Engineer: The target is a bacterial RNA-binding S4 domain protein: MTNQLLNDQQTTIKLAQFLKWKGLVRTGGEAKLRIQGGEVFVNGILETRRGRKLITGDQVTIDYETYEVQL

The starting binder is a nanobody: DVQLVESGGGLVQPGGSLRLSCAASGFSSSVLGMGWFRQAPGKEREFIGAITVRSGHTFYAVSVKGRFTISRDNSKNTLYLQMNSLRPEDTAVYYCAAWVRTEDPDEEANTYWGQGTLVTVSS

The two are predicted to dock like this:
Amino acid sequence: MTNQLLNDQQTTIKLAQFLKWKGLVRTGGEAKLRIQGGEVFVNGILETRRGRKLITGDQVTIDYETYEVQL
Amino acid sequence: DVQLVESGGGLVQPGGSLRLSCAASGFSSSVLGMGWFRQAPGKEREFIGAITVRSGHTFYAVSVKGRFTISRDNSKNTLYLQMNSLRPEDTAVYYCAAWVRTEDPDEEANTYWGQGTLVTVSS
């Protein structure tokens, strides 16, 4: 019920924010380096944009593991 | 510009092995990753797996995990695909791909493709 009050502002998350939120990187600076360094894939495609918007169901791969986005 | 040339395709029996190579030329230090895709007749191109250049991490599609292995020879800019336990459904044209950084790191990487090499798995 509280989720519906935030859904337009919570329907996407930026790739760098997702990595930080999941604890896969410690800082935004680390996210920048790893994303721009070619270490992150989204839906099987290498992604270099830190600001790539993710939606529920997107799959993010880093460090041999794939994480599904659930917002 | 980057050029990718695949080789090593051919006819192999079920249960057999093949090793594909992808020779890359025109590379600069901006290559971020390389990978393999395949396209069977009448189907869309399917991702097989990739390797990151910076850290050497690999990951694979579920359909080939445990049977296929990707490696790269940094000194020769050559990507390999070792294919084991081949099945008739692995029959496809196999493509090498490279992701190359653009001038603006906040833009999508450029994707370069090879011409493909045919693998036929049949009795």

Where do they meet?

Analyst: The site includes a hydrophobic patch around target Phe41 and Leu46, a helix carrying Leu33 to Gly37, and loops bearing Glu39, Arg49, Asp63 and Tyr64. The nanobody approaches mainly through CDR2 and CDR3. Numbering runs sequentially along each chain, without an antibody scheme. All structures and effects on binding here come from computation, not experiment.

Engineer: What does His57 to Lys do in the binder's CDR2?

Analyst: Predicted affinity decreases sharply. His57 hydrogen-bonds to target Asp63 and rests against both it and Tyr64, whereas the mutant has no reliable docked position. Lysine could in principle pair with aspartate, so the ring's shape may matter more than charge. His57 stays.

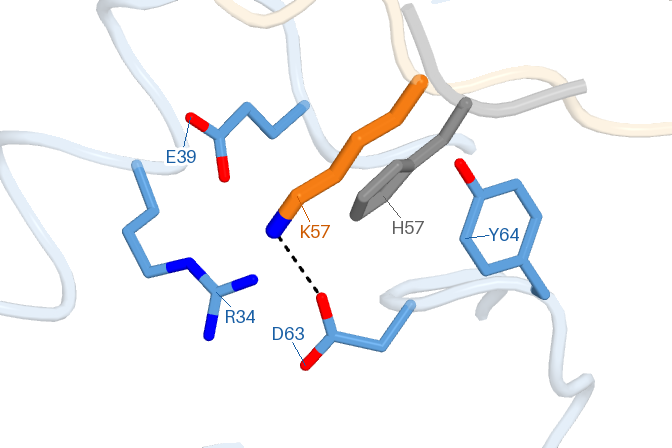
His57 to Lys, with the old side chain gray, the new one orange, and target Arg34, Glu39, Asp63 and Tyr64 blue. Dashes in these pictures mark polar contacts in a single prediction; the discussion ignores those that don't recur across predictions.

Engineer: And Glu108 to Pro, in CDR3?

Analyst: Predicted affinity increases, and this mutant becomes the parent for further substitutions. Proline still lies against target Arg49 but gives up glutamate's salt bridge to it. Binder Arg54 also loses its hydrogen bond to the target's Leu33 backbone, and binder Pro105 leaves target Gln36. These losses don't explain a gain; perhaps proline stiffens the loop in a useful shape.

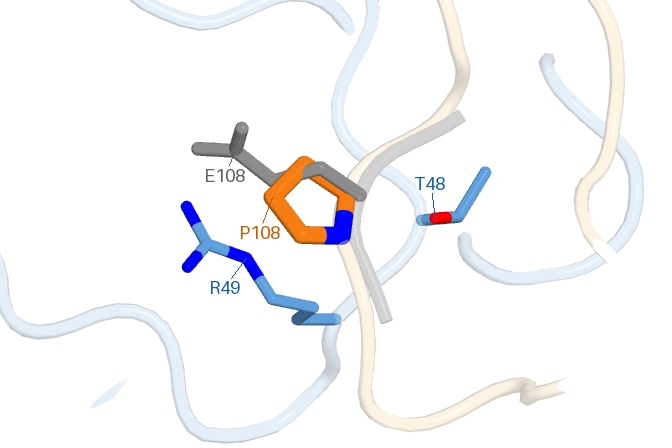
Glu108 to Pro beside target Thr48 and Arg49.

Engineer: What about Trp99 to Met in the same loop?

Analyst: It brings a large decrease in predicted affinity, so Trp99 is kept. Tryptophan covers target Phe41, Ile45 and Leu46, while with methionine the complex cannot be placed with confidence. A flexible chain is probably a poor replacement for a broad ring on this patch.

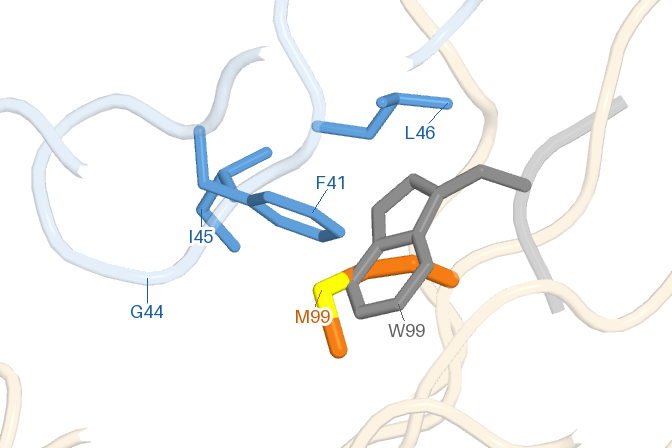
Trp99 to Met with target Phe41, Gly44, Ile45 and Leu46.

Engineer: How does Thr52 to Ile fare in CDR2?

Analyst: Predicted affinity decreases steeply, and the parent stands. Threonine only grazes target Gly38, Glu39 and Phe41, and the mutant has no dependable binding arrangement. There may be too little room for a larger, wholly nonpolar side chain.

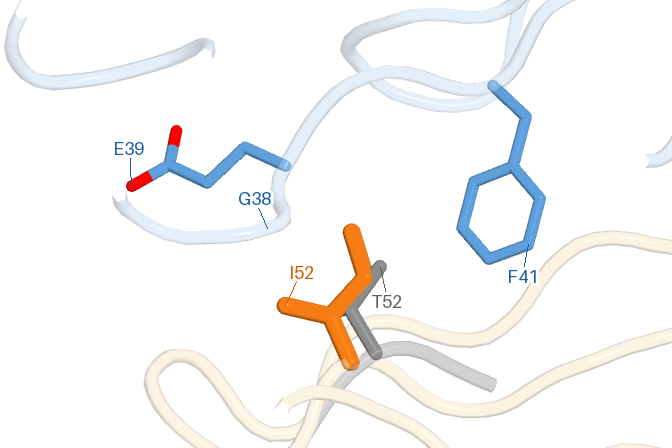
Thr52 to Ile near target Gly38, Glu39 and Phe41.

Engineer: What happens with His57 to Ser?

Analyst: The substitution decreases predicted affinity and is not kept. In this parent, histidine lies against target Asp63 and Tyr64; serine reaches only Tyr64. Binder Thr52 gains contact with target Phe41, but that apparently cannot make up for the missing ring.

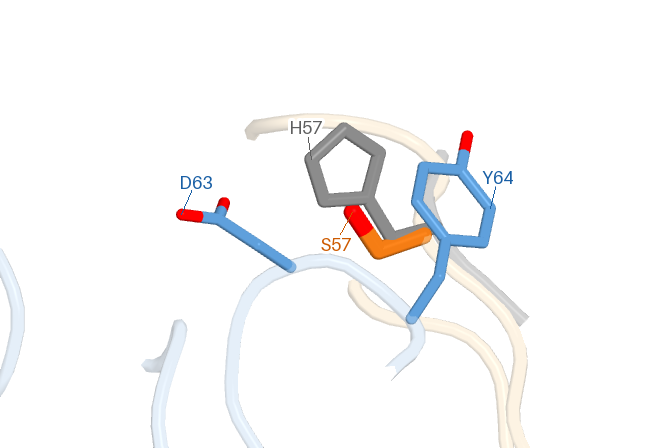
His57 to Ser with target Asp63 and Tyr64.

Engineer: And Val31 to Ile, in CDR1?

Analyst: Here predicted affinity increases, and Ile31 joins the parent. Neither side chain holds a consistent contact with the target, so the interface offers no direct explanation.

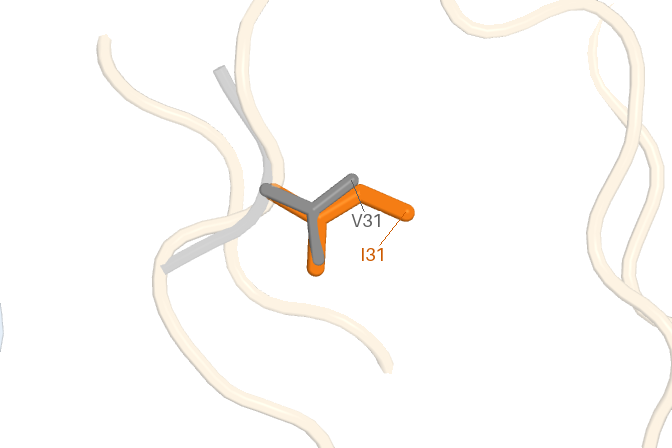
Val31 to Ile, with no target residue near enough to draw.

Engineer: What does Thr52 to Ser do?

Analyst: It increases predicted affinity and is carried forward. Threonine in this parent leans on target Glu39, whereas serine hydrogen-bonds to the Gly38 backbone and sits against Phe41. Binder Arg54 and Ser55 also gain contact with target Gly37 and Glu39, respectively. Dropping the methyl group plausibly lets the hydroxyl and its loop settle closer, which fits the poor showing of bulkier isoleucine.

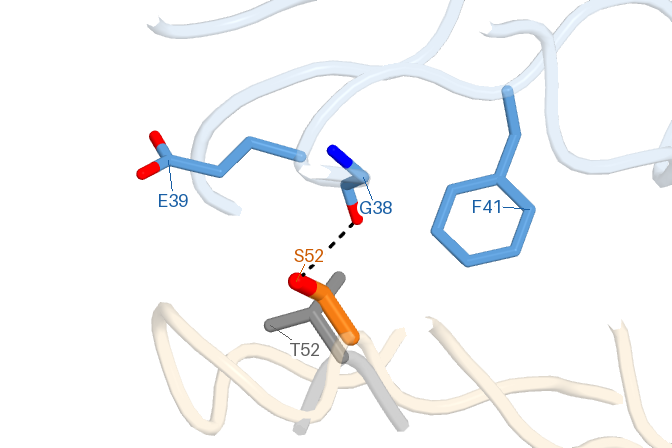
Thr52 to Ser near target Gly38, Glu39 and Phe41.

Engineer: How about Arg54 to Ile, also in CDR2?

Analyst: Predicted affinity decreases greatly, so Arg54 stays. In the current parent it hydrogen-bonds to the target's Leu33 backbone, lies along Gly37 and Glu39, and forms a salt bridge with Glu39. Isoleucine merely brushes Gly37 and Glu39, and its side chain can supply neither polar interaction.

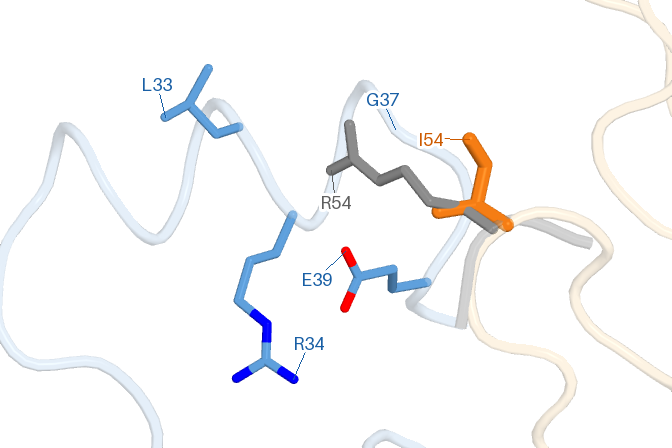
Arg54 to Ile with target Leu33, Arg34, Gly37 and Glu39.

Engineer: And next door, Ser55 to Arg?

Analyst: Predicted affinity is essentially unchanged, and the parent keeps serine. Both residues touch target Glu39. Arginine adds a salt bridge to it but also brings positive charge near target Arg34, so attraction and repulsion may cancel.

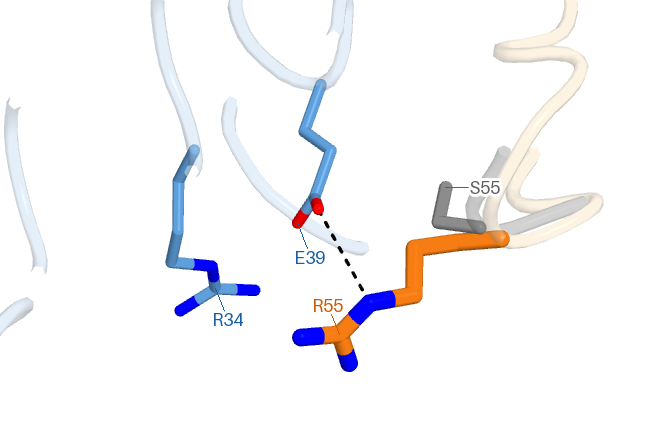
Ser55 to Arg beside target Arg34 and Glu39.

Engineer: What comes of Thr58 to Ala in CDR2?

Analyst: An increase in predicted affinity makes this mutant the parent. Threonine and alanine both make only glancing contact with target Tyr64, which leaves the gain unexplained.

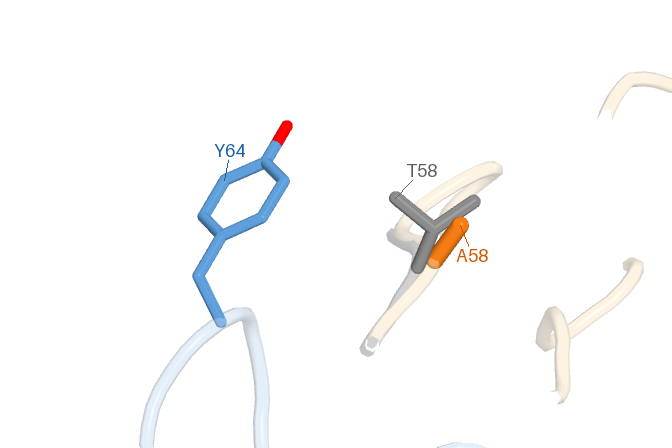
Thr58 to Ala near target Tyr64.

Engineer: What about Asp106 to Glu in CDR3?

Analyst: Predicted affinity holds about level, so Asp106 remains. Aspartate skims target Arg49, while the longer glutamate forms a salt bridge with Arg50, and binder Arg54 adds packing against target Glu39. The new charge pair may only just repay the cost of shedding water and ordering a flexible chain.

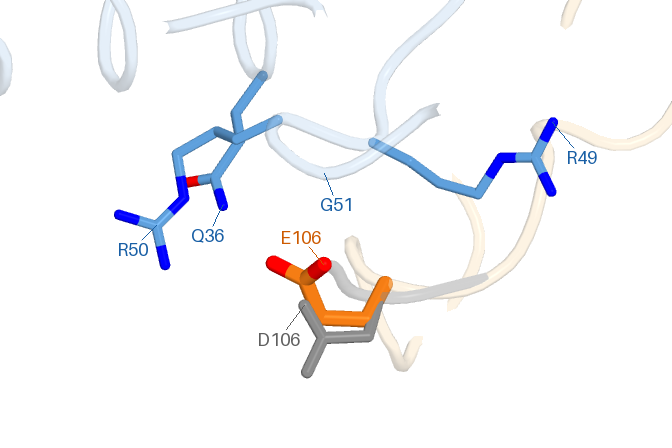
Asp106 to Glu with target Gln36, Arg49, Arg50 and Gly51.

Engineer: How does Trp99 to Phe compare?

Analyst: There is little change in predicted affinity, and the parent retains tryptophan. Phenylalanine covers the same target residues, Phe41, Ile45 and Leu46, while binder Arg54 gains packing against target Glu39. Set beside methionine, this suggests that a flat aromatic face matters and that one ring is enough.

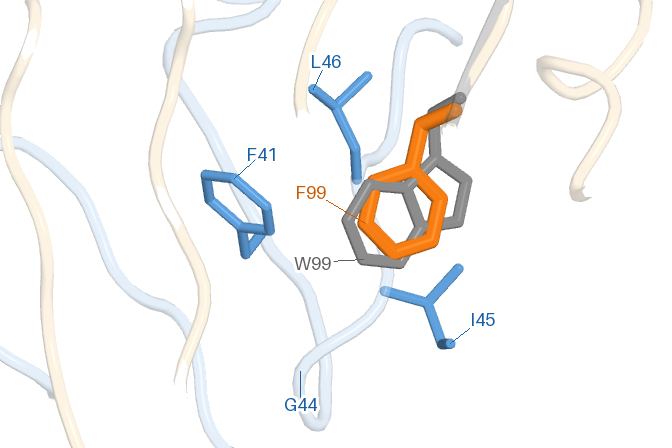
Trp99 to Phe with target Phe41, Gly44, Ile45 and Leu46.

Engineer: And Phe59 to Tyr, in CDR2?

Analyst: Predicted affinity decreases, so Phe59 stays. Either ring rests on target Phe41 and Thr61. Elsewhere, binder Arg54 gains packing against target Glu39, but framework Phe37 loses touch with target Ile45. Accommodating the hydroxyl may shift the nanobody on the hydrophobic patch.

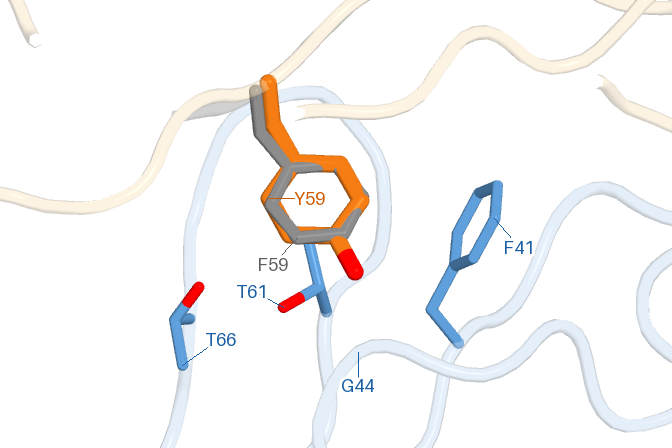
Phe59 to Tyr with target Phe41, Gly44, Thr61 and Thr66.

Engineer: What does Trp99 to Ile give?

Analyst: It gives a steep decrease in predicted affinity, leaving the parent as it is. Where tryptophan spans target Phe41, Ile45 and Leu46, the mutant yields no trustworthy placement. As with methionine, hydrophobicity without a ring seems insufficient.

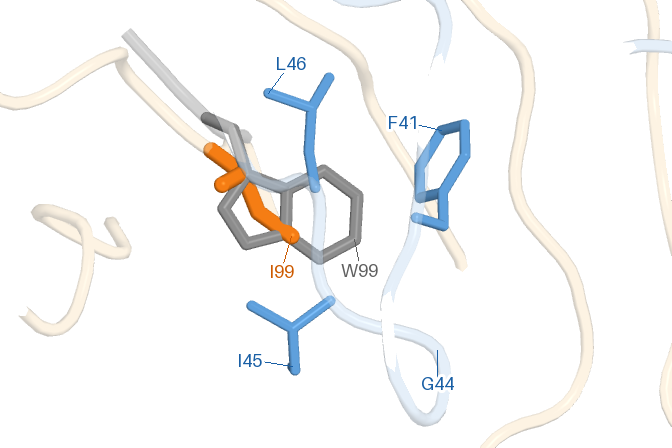
Trp99 to Ile, laid onto the parent's pose, with target Phe41, Gly44, Ile45 and Leu46.

Engineer: How about Arg54 to Ser?

Analyst: Predicted affinity decreases, and arginine is retained. Its salt bridge to target Glu39 and hydrogen bond to the Leu33 backbone give way to serine's hydrogen bonds with Glu39 and the Gly37 backbone. Those polar contacts may be why serine costs less than isoleucine, although it lacks arginine's reach and charge.

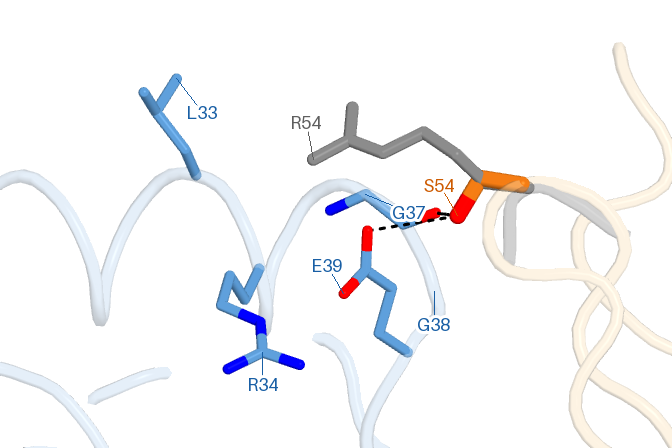
Arg54 to Ser with target Leu33, Arg34, Gly37, Gly38 and Glu39.

Engineer: And Phe59 to Arg?

Analyst: This decreases predicted affinity by a wide margin and is not kept. Arginine still touches target Thr61, reaches Tyr64 and Glu65, and hydrogen-bonds to Thr66 and the Tyr64 backbone. Binder Arg54 also gains packing against target Glu39. However, both position 59 and binder Ser52 lose target Phe41, and the added polar contacts apparently cannot replace that packing.

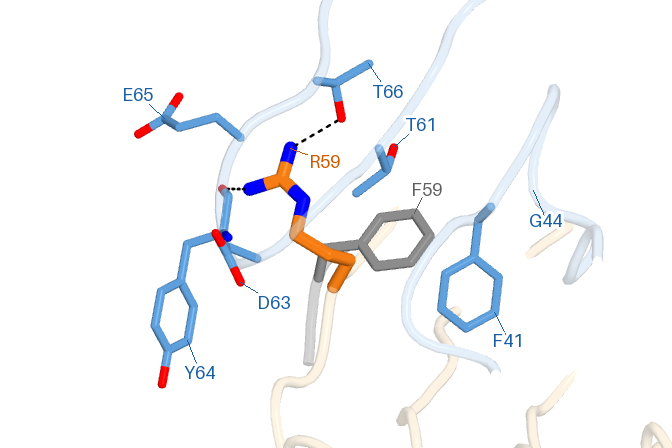
Phe59 to Arg with target Phe41, Thr61, Tyr64, Glu65 and Thr66.

Engineer: Which design ranks highest overall?

Analyst: The one combining Val31 to Ile, Thr52 to Ser, Thr58 to Ala and Glu108 to Pro. Its predicted affinity is far above that of the start, and its interface is modelled with confidence.

Its sequence is: DVQLVESGGGLVQPGGSLRLSCAASGFSSSILGMGWFRQAPGKEREFIGAISVRSGHAFYAVSVKGRFTISRDNSKNTLYLQMNSLRPEDTAVYYCAAWVRTEDPDEPANTYWGQGTLVTVSS

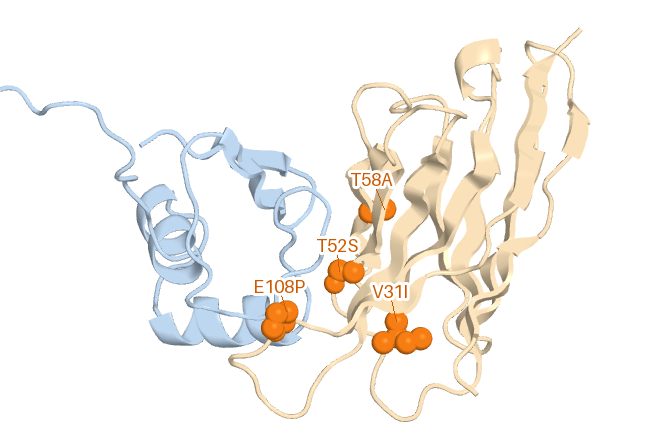
The whole final complex, with the target pale blue, the binder pale orange, and side chains that differ from the start as orange spheres.

Engineer: So what does this target want from a binder?

Analyst: The predictions favor aromatic cover for the target's Phe41, Ile45 and Leu46 patch: Trp or Phe at binder position 99, and Phe at 59. Binder Leu32, Phe37, Phe47 and Ala50 also contact this region, though no mutant tests them. Around it, they favor a small Ser52 bonding to the target's Gly38 backbone, a long, positive Arg54 reaching target Glu39 and Leu33, and the His57 ring against target Asp63 and Tyr64. Binder Ile31, Ala58 and Pro108 are preferred too, for reasons the contacts leave open.

They disfavor Met or Ile at 99, Tyr or Arg at 59, bulk at 52, Ile or Ser at 54, and Lys or Ser at 57. Extra salt bridges from 55 or 106 bring no clear predicted gain, so close fit and aromatic packing appear to count for more than added charge pairs.